Researcher: The surface our minibinder covers on SH3 domain-binding glutamic acid-rich-like protein is mostly loops, with an isoleucine and two arginines contributed by helices.

The target is: MVIKVFIASSSGSTAIKKQQQDIMGFLTVNKIDFEECDIVTSEDNRKWMREHVPEDFRPTTGVPLPPQIFNEEHYCGNYEAFFDAREEHAVYAFLGLTAPPGSKEAEALTRREQQ

The starting binder is: SSRRERRRRRRYERELQKLKNFLSSVKESIKEKIENNEDLTEEKLENYLSFLREFFEDVRKQIKDEEIFEEFKKMIEEIEEMIDDALERIRRRR

Modeller: The binder's first helix lies against the target's Ala8–Ile16 and Pro59–Pro66 stretches, while its second covers target Val40, Arg46, Arg50 and Val63. All structures and binding changes here are computed, with none measured.

Researcher: What comes of changing the binder's aspartate 58 to glutamine and glutamine 62 to histidine, in helix two?

Modeller: Predicted binding is stronger, making this mutant the incumbent, the best design so far and the base for further replacements. Gln58 trades a salt bridge with target Arg50 for packing, while His62 keeps its predecessor's contacts with target Gly62 and Val63. These contacts don't explain the gain.

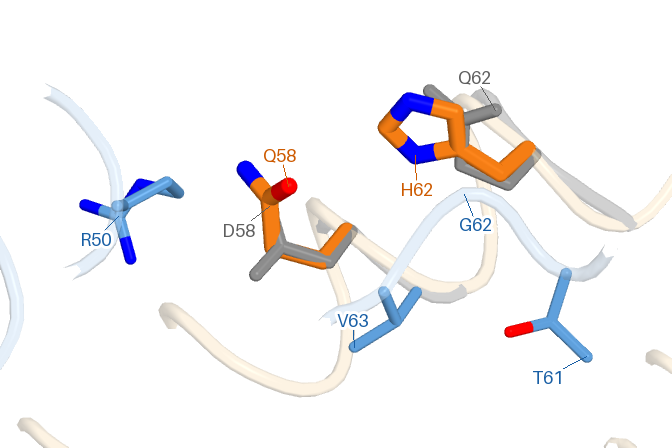
Aspartate 58 to glutamine and glutamine 62 to histidine near target Arg50 and Val63, with old side chains gray, new ones orange and target residues blue. Here and below, any dashes link polar atoms that lie close in one sampled model; the text follows the consensus of the predictions, so the two can differ.

Researcher: And phenylalanine 22 to glutamine with serine 29 to glutamate, in helix one?

Modeller: That is expected to hurt badly, and the mutant cannot be placed reliably. Phe22 sat against target Ala8, Ile16, Leu65 and Pro66, and Ser29 against target Ser10. Polar glutamine probably suits that hydrophobic patch poorly.

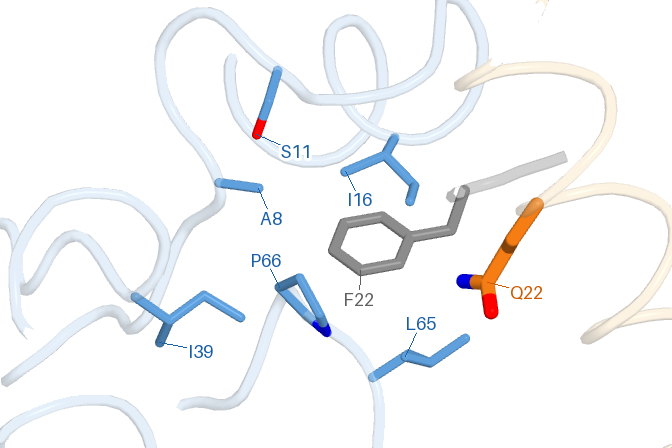
Phenylalanine 22 to glutamine, among target Ala8, Ile16 and Leu65.

Researcher: Phenylalanine 51 to lysine and glutamine 58 to methionine, in helix two?

Modeller: Predicted binding is far weaker, with no dependable pose. Phe51 rested on target Val40 and Arg46, where lysine would plausibly lose packing and meet a like charge.

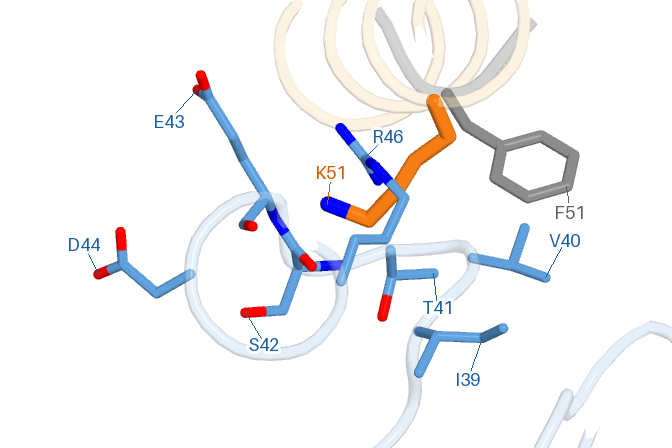
Phenylalanine 51 to lysine, overlaid on the incumbent's pose by target Val40 and Arg46.

Researcher: What about leucine 19 to glutamate and asparagine 47 to tyrosine, one in each helix?

Modeller: They are expected to hurt greatly, leaving the docking uncertain. Leu19 nestled against target Thr61, Val63 and Leu65, whereas Asn47 only grazed the target. Burying a charge at 19 is the likelier problem.

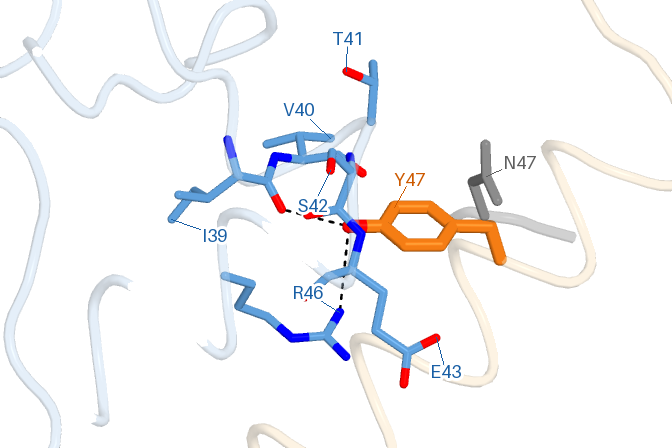
Asparagine 47 to tyrosine, near target Val40, Thr41 and Arg46.

Researcher: Tyrosine 12 to glutamate in helix one, with serine 50 to aspartate in helix two?

Modeller: Modelled binding weakens. Glu12 keeps target Thr60 but loses Thr61, and Asp50, despite its complementary charge, loses serine's hydrogen bond to target Arg46.

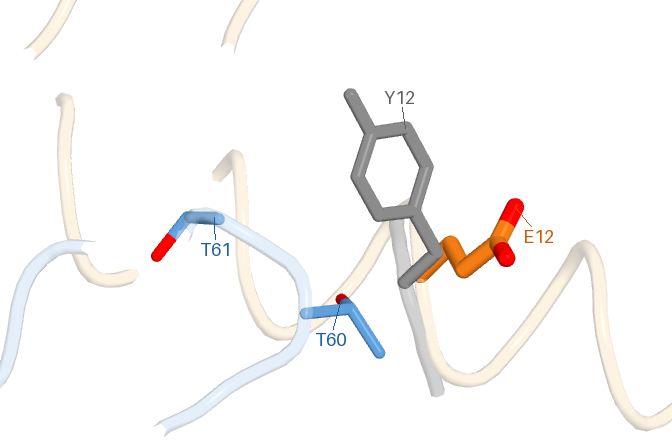
Tyrosine 12 to glutamate, beside target Thr60 and Thr61.

Researcher: Serine 25 to tyrosine in helix one, plus asparagine 47 to glycine?

Modeller: This pair is expected to hurt. Tyr25 exchanges serine's hydrogen bond to the target's Gly12 backbone for one to Ala8, and packs widely nearby. Gly47 remains peripheral. The added contacts don't explain the loss, though glycine may loosen helix two.

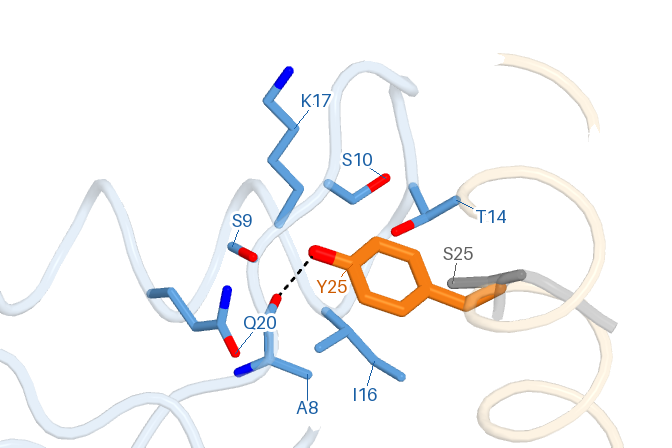
Serine 25 to tyrosine, near target Ala8, Thr14 and Lys17.

Researcher: Asparagine 21 to histidine and phenylalanine 51 to tryptophan?

Modeller: Predicted binding falls steeply. Position 21 makes no lasting contact either way. Trp51 still meets target Val40 and Arg46, but binder Gln58 leaves target Arg50, so the larger ring may shift helix two.

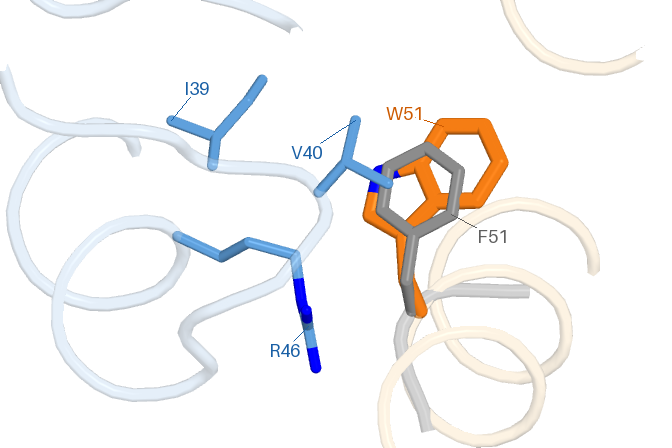
Phenylalanine 51 to tryptophan, by target Val40 and Arg46.

Researcher: Suppose phenylalanine 51 to lysine comes with histidine 62 to phenylalanine?

Modeller: Much weaker binding is predicted, and no trustworthy pose emerges. Both Lys51 mutants remove the ring from target Val40 and Arg46, which suggests a shared cause.

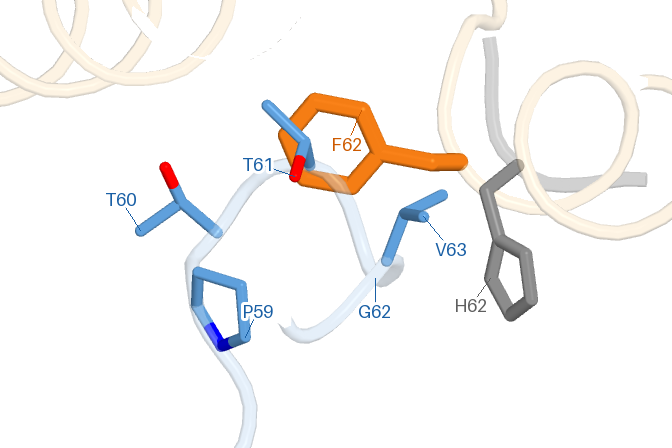
Histidine 62 to phenylalanine, overlaid on the incumbent's pose near target Gly62 and Val63.

Researcher: Arginine 11 to lysine and glutamate 15 to aspartate, in helix one?

Modeller: These are expected to help, and both enter the incumbent. Lys11 settles against target Thr60, which arginine only brushed. Asp15 retains target Pro59 and adds hydrogen bonds to Thr60's backbone and side chain, perhaps because its shorter reach positions the carboxylate better.

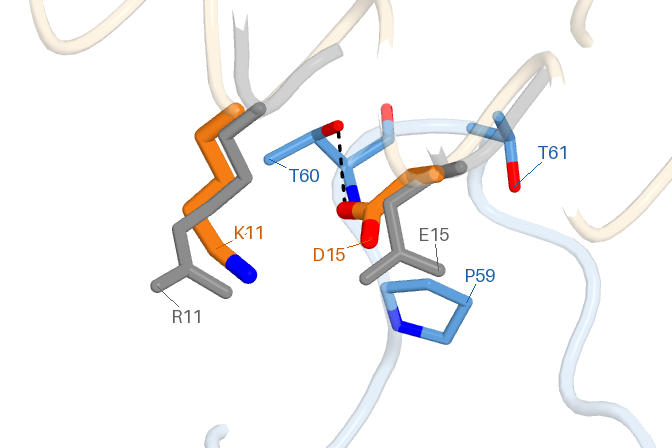
Arginine 11 to lysine and glutamate 15 to aspartate, by target Pro59 and Thr60.

Researcher: Tyrosine 12 to glutamate with asparagine 47 to alanine?

Modeller: Predicted binding is about unchanged, so the incumbent stays. Glu12 again loses target Thr61, and position 47 remains marginal. That hints that Asp50 caused the earlier loss, although the background differs.

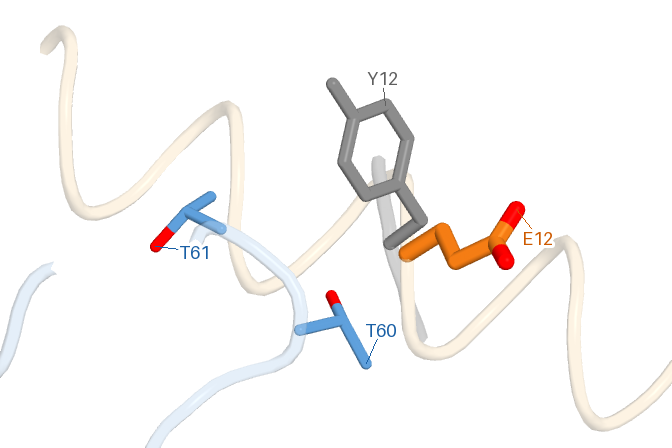
Tyrosine 12 to glutamate, near target Thr60 and Thr61.

Researcher: How about leucine 16 to glutamine and serine 50 to leucine?

Modeller: The prediction is weaker binding. Gln16 largely withdraws from target Thr61, and its helix-one neighbours Tyr12 and Leu19 lose contacts with that loop. Leu50 has no hydroxyl to hydrogen-bond with target Arg46.

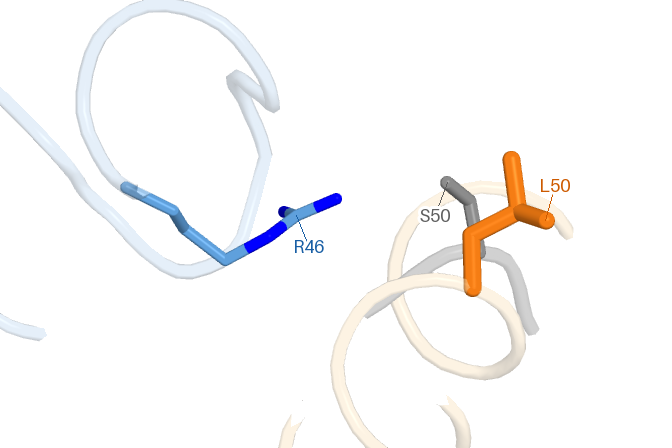
Serine 50 to leucine, beside target Arg46.

Researcher: Serine 50 to aspartate with histidine 62 to phenylalanine?

Modeller: Together they are expected to hurt. The hydrogen bond to target Arg46 disappears again, and Phe62 touches target Thr61 instead of Val63. Either could contribute.

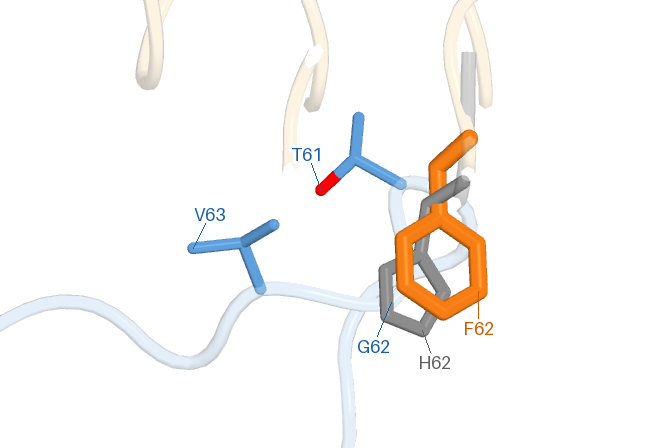
Histidine 62 to phenylalanine, by target Thr61, Gly62 and Val63.

Researcher: Aspartate 15 to lysine and phenylalanine 22 to leucine?

Modeller: Predicted binding is much weaker, and the placement is unreliable. Lysine cannot accept hydrogen bonds from target Thr60 as aspartate can, and leucine may underfill the patch around target Ile16 and Leu65.

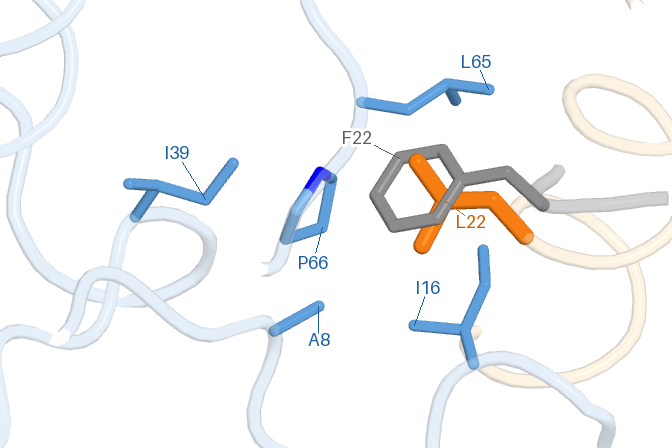
Phenylalanine 22 to leucine, among target Ile16, Leu65 and Pro66.

Researcher: And aspartate 15 to tyrosine with serine 50 to arginine?

Modeller: They are expected to hurt severely, with no settled pose. Both remove hydrogen-bonding partners, of target Thr60 and Arg46 respectively, and the new arginine might repel the latter.

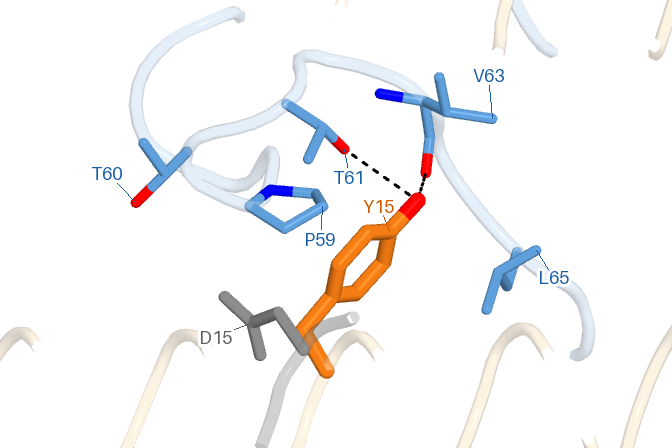
Aspartate 15 to tyrosine, near target Pro59 and Thr60.

Researcher: Serine 25 to glycine, with glutamate 54 to aspartate in helix two?

Modeller: Stronger binding is predicted, and this mutant becomes the incumbent. Where serine touched target Thr14, Gly25 forms a backbone-to-backbone hydrogen bond with target Gly12. Asp54 preserves the salt bridges to target Arg46 and Arg50, and binder Tyr48 gains a hydrogen bond to target Ser10. Smaller residues may allow a closer fit.

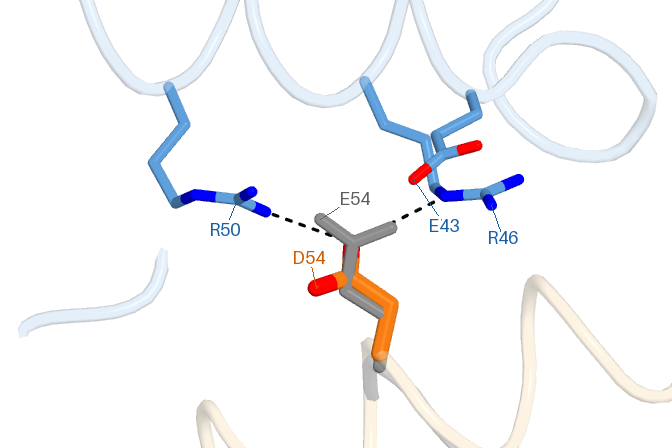
Glutamate 54 to aspartate, near target Glu43, Arg46 and Arg50.

Researcher: Leucine 19 to tryptophan, with isoleucine 63 to leucine in a binder loop?

Modeller: Modelled binding drops sharply. Trp19 keeps leucine's partners and adds hydrogen bonds to target Thr61 and Val63, yet binder Tyr12 loses Thr61, as does position 63, which only skimmed it. The bulky ring may crowd this target loop.

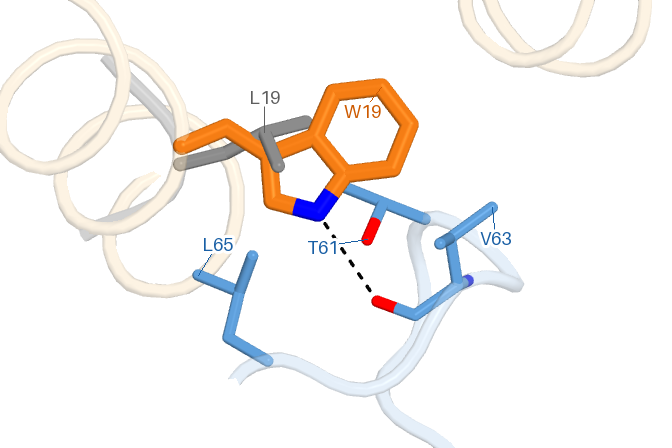
Leucine 19 to tryptophan, among target Thr61, Val63 and Leu65.

Researcher: Phenylalanine 22 to asparagine and glycine 25 to tyrosine?

Modeller: That combination is expected to hurt a great deal. Of the target's hydrophobic patch, Asn22 reaches only Leu65. Tyr25 retains the backbone bond to target Gly12, but binder Ser29 and Tyr48 both lose target Ser10.

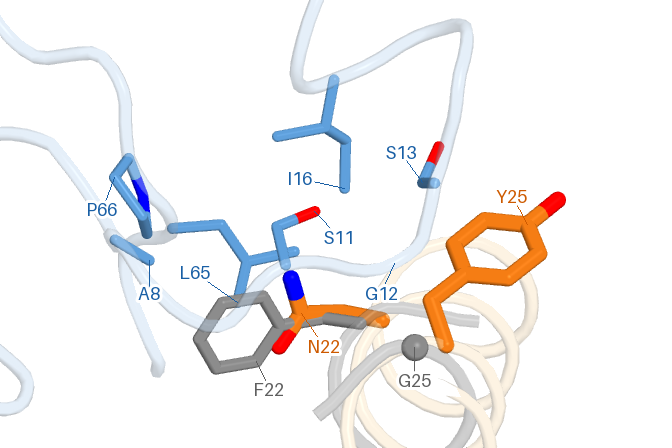
Phenylalanine 22 to asparagine and glycine 25 to tyrosine, near target Gly12 and Leu65.

Researcher: Lysine 11 to proline and aspartate 15 to leucine?

Modeller: Predicted binding is far weaker. Both positions let go of target Thr60, although Leu15 still touches target Pro59. Proline may also disturb helix one.

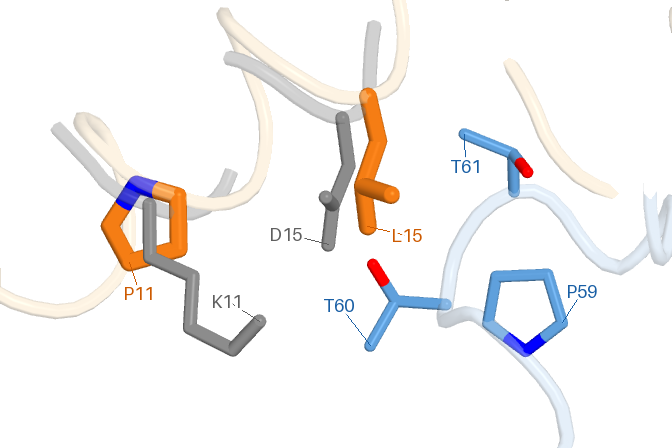
Lysine 11 to proline and aspartate 15 to leucine, by target Pro59 and Thr60.

Researcher: Which design comes out best overall?

Modeller: The one carrying Lys11, Asp15, Gly25, Asp54, Gln58 and His62. Its predicted binding is far stronger than the starting binder's, with a confidently modelled interface.

Its sequence is: SSRRERRRRRKYERDLQKLKNFLSGVKESIKEKIENNEDLTEEKLENYLSFLRDFFEQVRKHIKDEEIFEEFKKMIEEIEEMIDDALERIRRRR

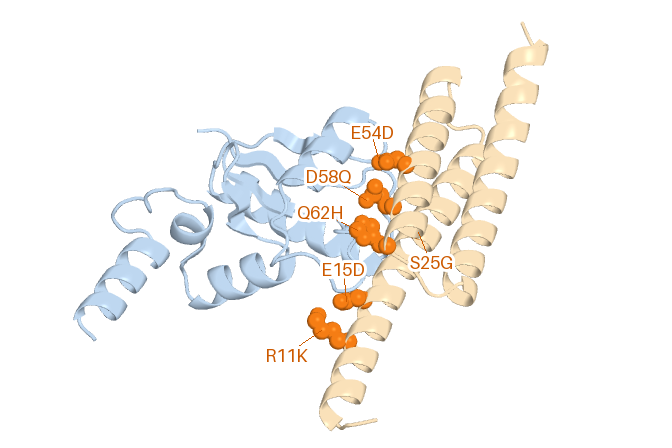
The final complex, with the target pale blue, the binder pale orange and side chains differing from the start as orange spheres.

Researcher: So what does this target want from a binder?

Modeller: Replacements came in pairs, so individual preferences are inferences. The predictions favor well-fitted hydrophobic side chains: Leu19 on target Val63 and Leu65, Phe22 in the patch around target Ile16, and Phe51 on target Val40 and Arg46. Around them they favor compact hydrogen-bonding partners: Asp15 for target Thr60, Gly25's backbone for target Gly12, Ser50 for target Arg46, and Asp54 for both target arginines. Lys11, Gln58 and His62 add packing along the target's Thr60–Val63 loop.

They disfavor polar or charged residues at the hydrophobic positions, tryptophan at binder 19 or 51, tyrosine at 25, and giving up the hydrogen bonds at 15 and 50.